# Tuning an antibody Fv against a Lentibacillus YjcQ family protein

The starting design is an antibody Fv that straddles oppositely charged patches on a YjcQ family protein from Lentibacillus.

Target sequence: MGFSRRKLRYSIIKEFDKGERPTHETFGVNQEDYVKFLRELQDDGYITGITFTKTSLLGRPRPTPLGEKYVDENSPLARSYRTAKELRDWIRL

Starting design: VH: EVQLVESGGGLVKPGGSLRLSCAASGYDFNYGRIHWVRQAPGKGLEWIGYIHLSSLSIHYNEKFKTRFTISVDKAKNSAYLQMNSLRAEDTAVYYCTRSPQSSYYIVYWGQGTLVTVSS VL: DIQMTQSPSSLSASVGDRVTITCRASEDVGLDLAWYQQKPGKVPKLLIYDTSKLQTGVPSRFSGTGSGTDYTLTISSLQPEDVATYFCQQYDTEPDTFGQGTKLEIK

Numbering runs sequentially along each chain. Antibody residues are labelled heavy or light, and the rest belong to the target.

The heavy chain faces an acidic stretch of helix. Heavy Arg33 forms salt bridges with Glu40 and Asp44, surrounded by hydrogen bonds from heavy Tyr50, His52, His59 and Gln101. The light chain meets the basic N-terminal region, pairing light Glu94 and Asp96 with Arg5, light Asp92 with Arg6, and light Asp28 with Arg6 and Lys7.

Every complex here is a model, and every outcome a prediction rather than a measurement. Each trial makes swaps in the parent, the best design so far.

## Trial 1: heavy H52Y and Y104W, light D92Q and E94N

These swaps are expected to reduce affinity sharply. The larger heavy-chain rings reach further, adding contact with Asp43, Arg9 and Phe37. However, light Gln92 loses the salt bridge to Arg6, and light Asn94 the one to Arg5. Although light Asp32 picks up Arg6, the lost charges may outweigh the added packing.

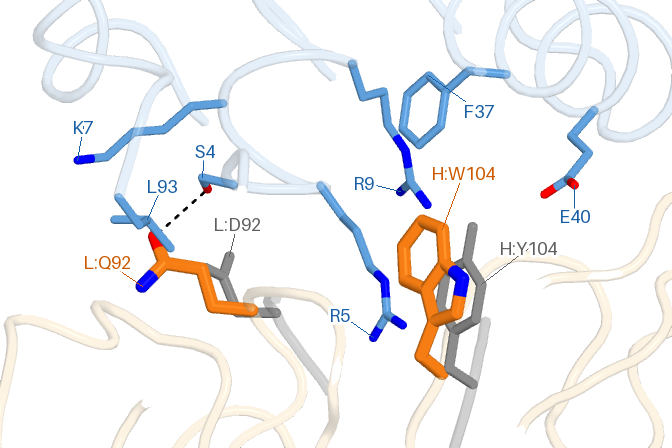
Light D92Q and heavy Y104W, with old side chains gray, new ones orange, and target residues including Ser4, Arg5 and Arg9 blue. The close-ups each come from a single predicted structure, whose polar contacts are dashed; only those that persist from model to model count as bonds in the text.

## Trial 2: heavy H52N and S57A, light Y91F and D92G

The calculation strongly disfavors this set and yields no reliable placement. In the parent, heavy His52 hydrogen-bonds to Asp44, while light Asp92 engages Ser4, Arg5 and Arg6. Glycine removes that acidic side chain and may loosen the loop, but no swap can be singled out.

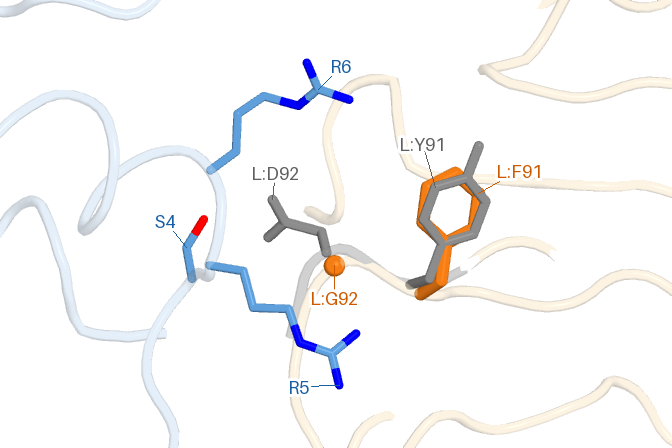
Light D92G and Y91F beside target Ser4, Arg5 and Arg6.

## Trial 3: light D28Q

Light D28Q is expected to reduce affinity. The aspartate forms salt bridges with Arg6 and Lys7, whereas glutamine only grazes Arg6. A neutral amide seems a poor substitute for a negative charge here.

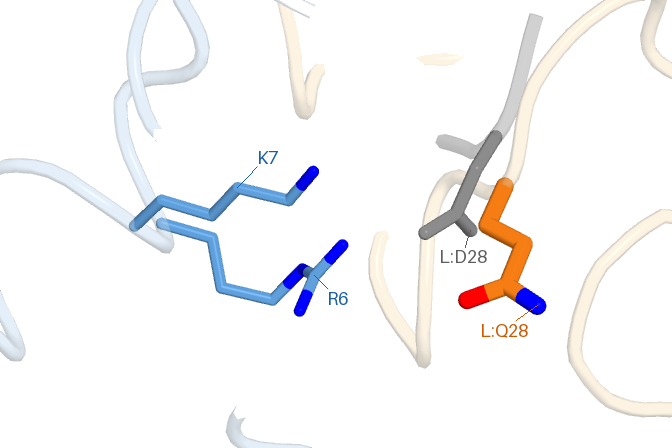
Light D28Q beside target Arg6 and Lys7.

## Trial 4: light D28Y

With light D28Y, the modelled interface deteriorates. The same salt bridges disappear, and the ring makes little contact with Arg6. Two quite different neutral replacements fare alike, pointing to lost charge as the cause.

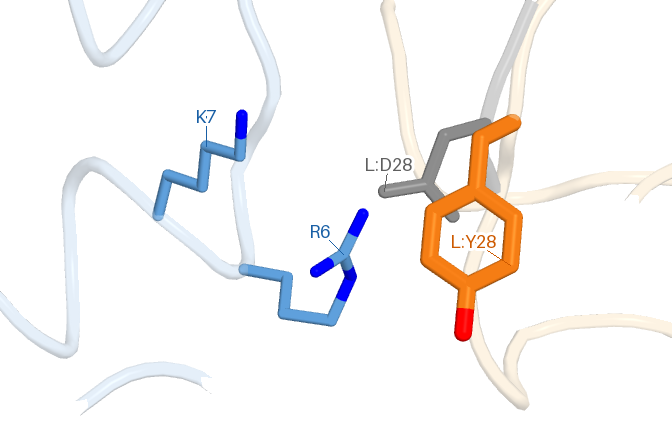
Light D28Y near target Arg6 and Lys7.

## Trial 5: heavy S55R, I58Y and H59Y, light D96Y

This combination is heavily disfavored by the calculation, and its binding geometry is uncertain. It replaces heavy His59, which hydrogen-bonds to Glu40, and light Asp96, which pairs with Arg5. Heavy Arg55 also puts positive charge where serine lies against Arg39. Any of these could contribute.

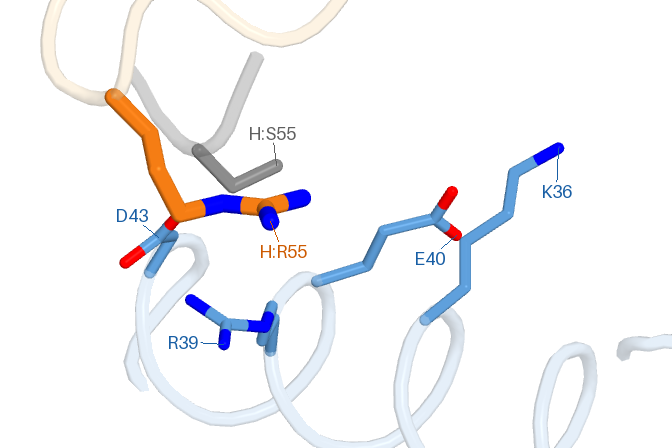
Heavy S55R among target Lys36, Arg39, Glu40 and Asp43.

## Trial 6: light E94N

On its own, light E94N is disfavored by the calculation. Glutamate lies along Arg5 and forms a salt bridge with it, while asparagine offers only a backbone hydrogen bond to Phe3. The charge pair appears more valuable, which may explain part of trial 1.

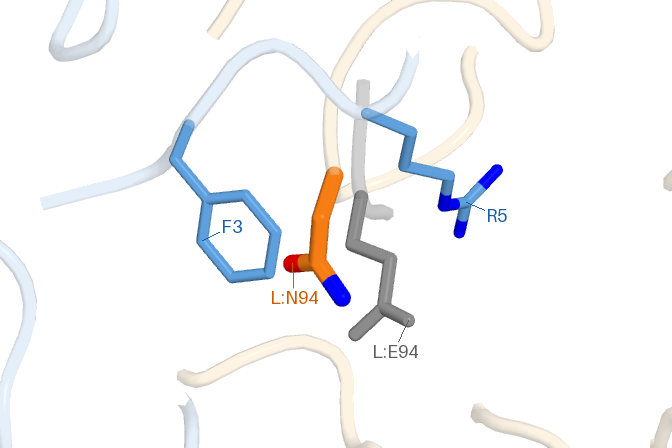
Light E94N with target Phe3 and Arg5.

## Trial 7: heavy S55D, S57Y and Y104W, light D92E

Together these swaps are expected to reduce affinity greatly. No dependable structure emerges, so the new contacts are unknown. Light Glu92 keeps its charge, but its extra length may disturb the fit at Ser4 and Arg6, and the heavy-chain rings add bulk near Glu40 and Arg5.

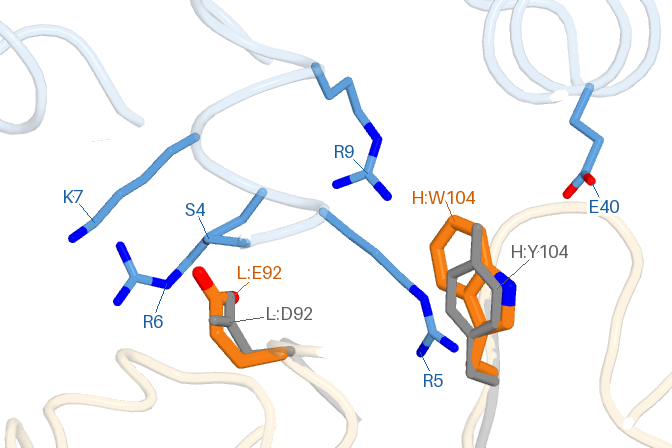
Light D92E and heavy Y104W, overlaid on the parent's pose near target Ser4, Arg5, Arg6 and Arg9.

## Trial 8: heavy Y50W, light V29R, T93R and D96Y

The modelled interface deteriorates severely with these swaps, leaving the Fv without a clear position. They remove the hydroxyl of heavy Tyr50, a hydrogen-bond partner of Glu40, and an acid paired with Arg5. Adding arginines near the basic patch plausibly brings repulsion too.

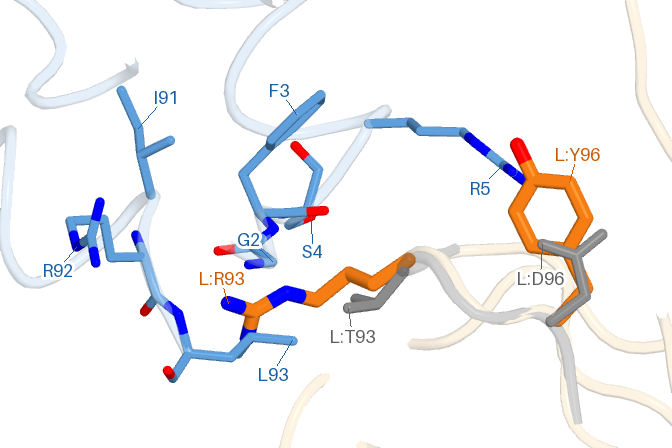
Light T93R and D96Y, superimposed on the parent's pose beside target Phe3, Arg5 and Leu93.

## Trial 9: heavy S57I

Heavy S57I is expected to enhance affinity. Serine touches Lys36 and Glu40, and isoleucine keeps both while reaching Arg39. Charged residues have hydrocarbon stems, and covering these probably makes up for the backbone hydrogen bonds lost from heavy Ser55 to Asp43 and heavy Ile58 to Lys36. This variant becomes the parent.

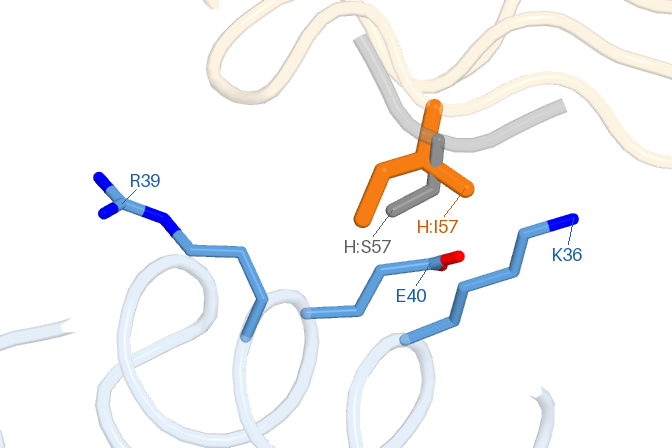
Heavy S57I against target Lys36, Arg39 and Glu40.

## Trial 10: heavy R33Y and H52Y, light D28A and D92Y

The calculation strongly disfavors these swaps and cannot settle on a complex. Charge is stripped from both sides of the site: heavy Arg33 opposite Glu40 and Asp44, and light Asp28 and Asp92 opposite the basic patch. Neither tyrosine nor alanine can replace those salt bridges, a likely reason for the drop.

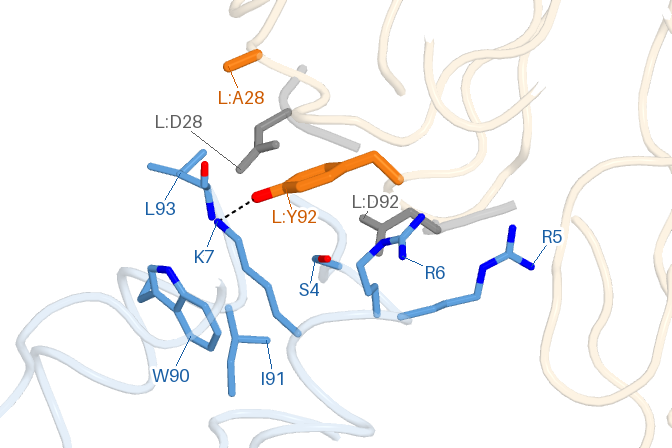
Light D92Y and D28A near target Ser4, Arg5, Arg6 and Lys7.

## Trial 11: heavy I57N and S102G, light G30D and T93V

This set leaves predicted affinity about level, so the parent stays. Light Asp30 gains a salt bridge to Lys7, heavy Gly102 a backbone hydrogen bond to Arg9, and light Val93 contact with Gly2. Heavy Asn57 trades Arg39 contact for hydrogen bonds to Glu40 and the Lys36 backbone, while heavy Ser54 loses its bond to Asp43. Gains and losses may cancel.

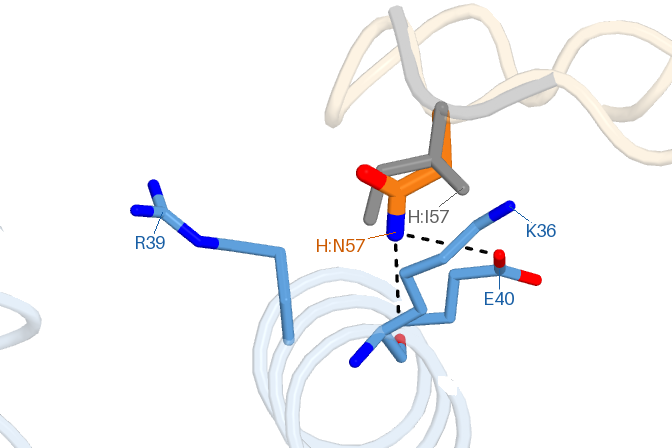
Heavy I57N beside target Lys36, Arg39 and Glu40.

## Trial 12: heavy S54P, I58T and S102G, light G30V

With these swaps the modelled interface improves, and all four pass into the parent. Where glycine hardly reaches Arg6, light Val30 rests against Arg6 and Lys7 and makes a backbone hydrogen bond to Arg6. Light Asp32 takes over the Arg6 salt bridge from light Asp28.

Heavy Gly102 gives up Tyr46 for a backbone hydrogen bond to Arg9. Heavy Pro54 still touches Asp43, without serine's hydrogen bond, and heavy Thr58 stays peripheral. Closer packing at the basic patch may help, though no swap is isolated.

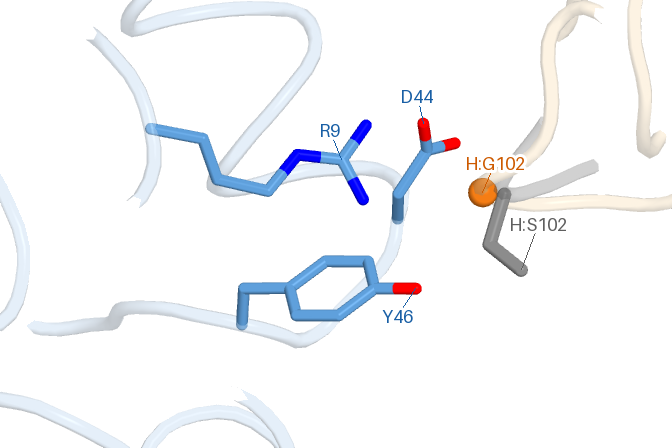
Heavy S102G with target Arg9, Asp44 and Tyr46.

## Trial 13: heavy Y104F, light D92W, E94K and D96R

These swaps are expected to reduce affinity steeply, and no trustworthy pose results. Light Glu94 and Asp96, both paired with Arg5, turn positive and would probably repel it. Tryptophan may also disrupt the hydrogen bonds around light position 92.

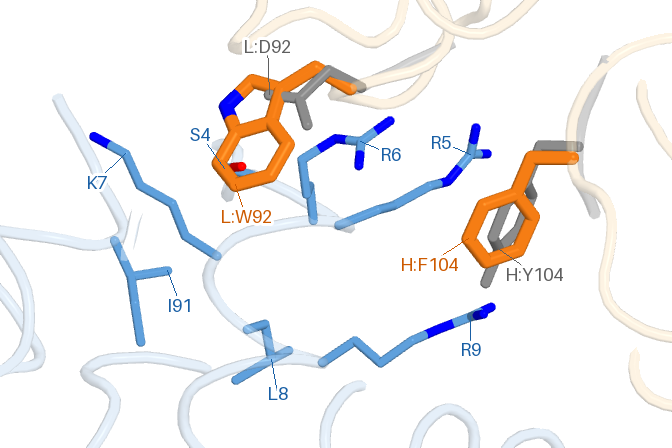
Light D92W and heavy Y104F, laid onto the parent's pose near target Ser4, Arg5, Arg6 and Arg9.

## Trial 14: light V30F, D92N, E94L and D96Y

This group is strongly disfavored by the calculation, with a structure too uncertain to read. Light Asp92, Glu94 and Asp96, which surround Arg5 in the parent, all become neutral. Losing these charges may suffice even without reversing them, although the larger light Phe30 could also contribute.

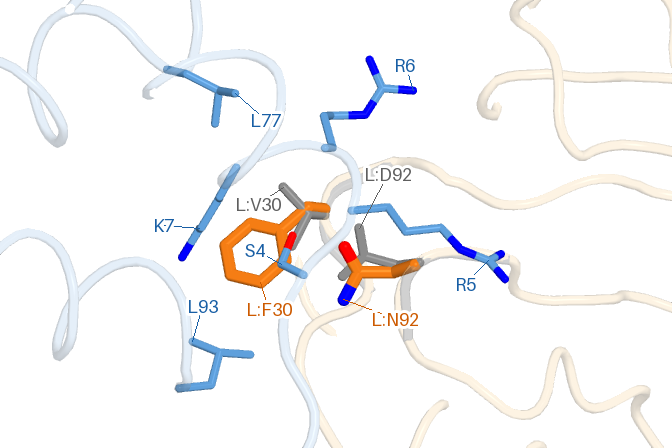
Light V30F and D92N, overlaid on the parent's pose beside target Ser4, Arg5, Arg6 and Lys7.

## Trial 15: heavy Y50H

Heavy Y50H makes little difference to expected affinity and is not kept. Tyrosine touches and hydrogen-bonds to Glu40, whereas histidine merely brushes Arg5. That bond seems dispensable, perhaps because heavy Arg33 and His59 still engage Glu40.

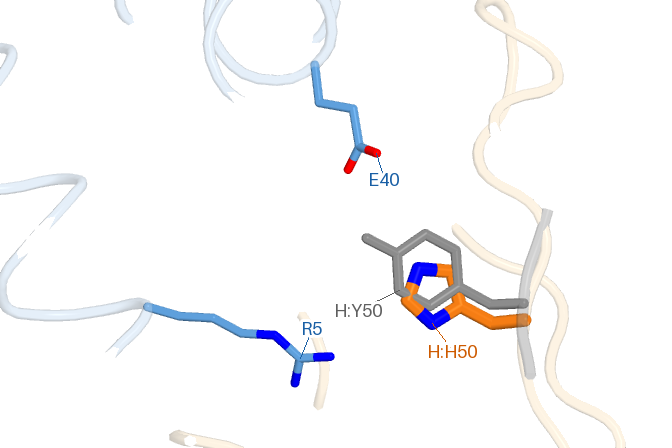
Heavy Y50H with target Arg5 and Glu40.

## Trial 16: heavy I57L

The calculation is indifferent to heavy I57L, so isoleucine stays. Leucine holds Lys36 and Arg39 but loses Glu40, while heavy Thr58 and His59 gain contact with Lys36. Either aliphatic shape appears to suit this surface.

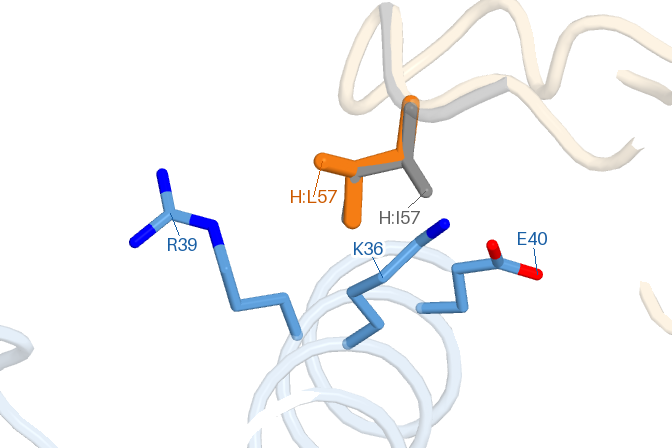
Heavy I57L alongside target Lys36, Arg39 and Glu40.

## Trial 17: heavy Q101L

The modelled interface holds steady with heavy Q101L, and the parent is retained. Leucine keeps the contact with Asp44 but drops the hydrogen bond to the Asp43 backbone, suggesting that this bond adds little overall.

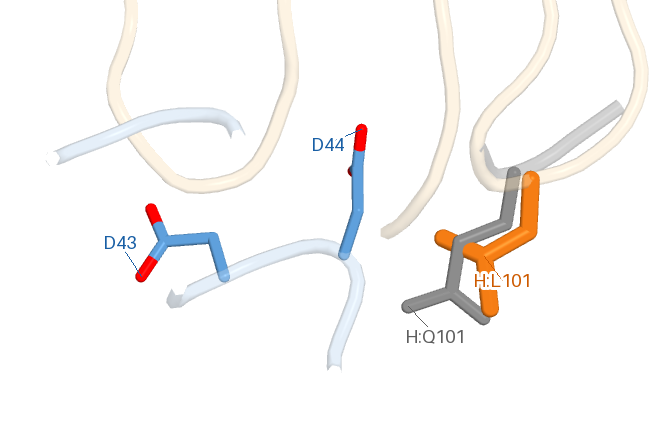
Heavy Q101L beside target Asp43 and Asp44.

## Trial 18: light V30Y

Light V30Y leaves predicted affinity essentially unchanged and is not adopted. Tyrosine preserves valine's contacts with Arg6 and Lys7, reaches Ser4 and adds a hydrogen bond to Lys7. The contacts do not explain why this brings no gain.

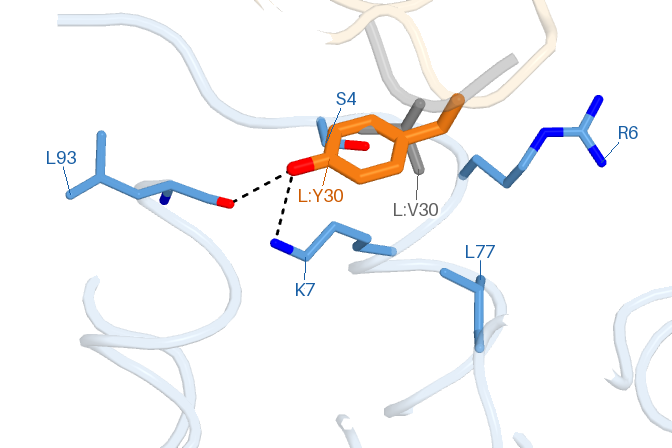
Light V30Y near target Ser4, Arg6 and Lys7.

## The resulting design and what the target wants

The best design comes from trial 12 and carries heavy S54P, S57I, I58T and S102G with light G30V. The calculation strongly favors it over the start and models its interface with confidence.

Final design: VH: EVQLVESGGGLVKPGGSLRLSCAASGYDFNYGRIHWVRQAPGKGLEWIGYIHLPSLITHYNEKFKTRFTISVDKAKNSAYLQMNSLRAEDTAVYYCTRSPQGSYYIVYWGQGTLVTVSS VL: DIQMTQSPSSLSASVGDRVTITCRASEDVVLDLAWYQQKPGKVPKLLIYDTSKLQTGVPSRFSGTGSGTDYTLTISSLQPEDVATYFCQQYDTEPDTFGQGTKLEIK

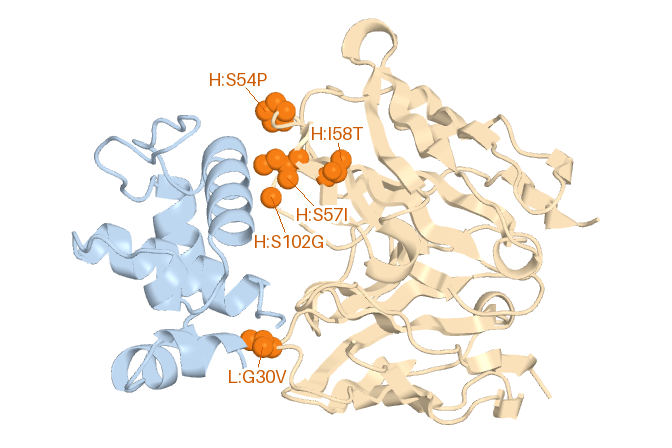
The whole final complex, with the target pale blue, the binder pale orange and side chains that differ from the start as orange spheres.

The predictions favor an acidic light chain opposite the basic patch. Light Glu94 and Asp96 pair with Arg5, light Asp32 and Asp50 pair with Arg6, and light Asp92 hydrogen-bonds along Ser4 to Arg6. Single swaps support acids at light 94 and 28, although light Asp28 is tested alone only in the starting design and is not among the final contacts. Every variant altering light 92 or 96 fares far worse, but always alongside other swaps.

On the acidic helix, the favored design keeps heavy Arg33 paired with Glu40 and Asp44, with hydrogen bonds from heavy His52 and His59. The clearest single gain is an aliphatic side chain at heavy 57, against Lys36 and Arg39, where isoleucine and leucine perform alike. Heavy Pro54, Thr58 and Gly102 with light Val30 are favored as a group. There is latitude for histidine at heavy 50, leucine at heavy 101 and tyrosine at light 30.

The predictions argue against neutralizing or reversing the acids that face Arg5 to Lys7, adding positive charge nearby, or trading salt bridges for aromatic bulk. They favor keeping the charges matched on both patches and adding modest nonpolar contact along the target's lysine and arginine side chains.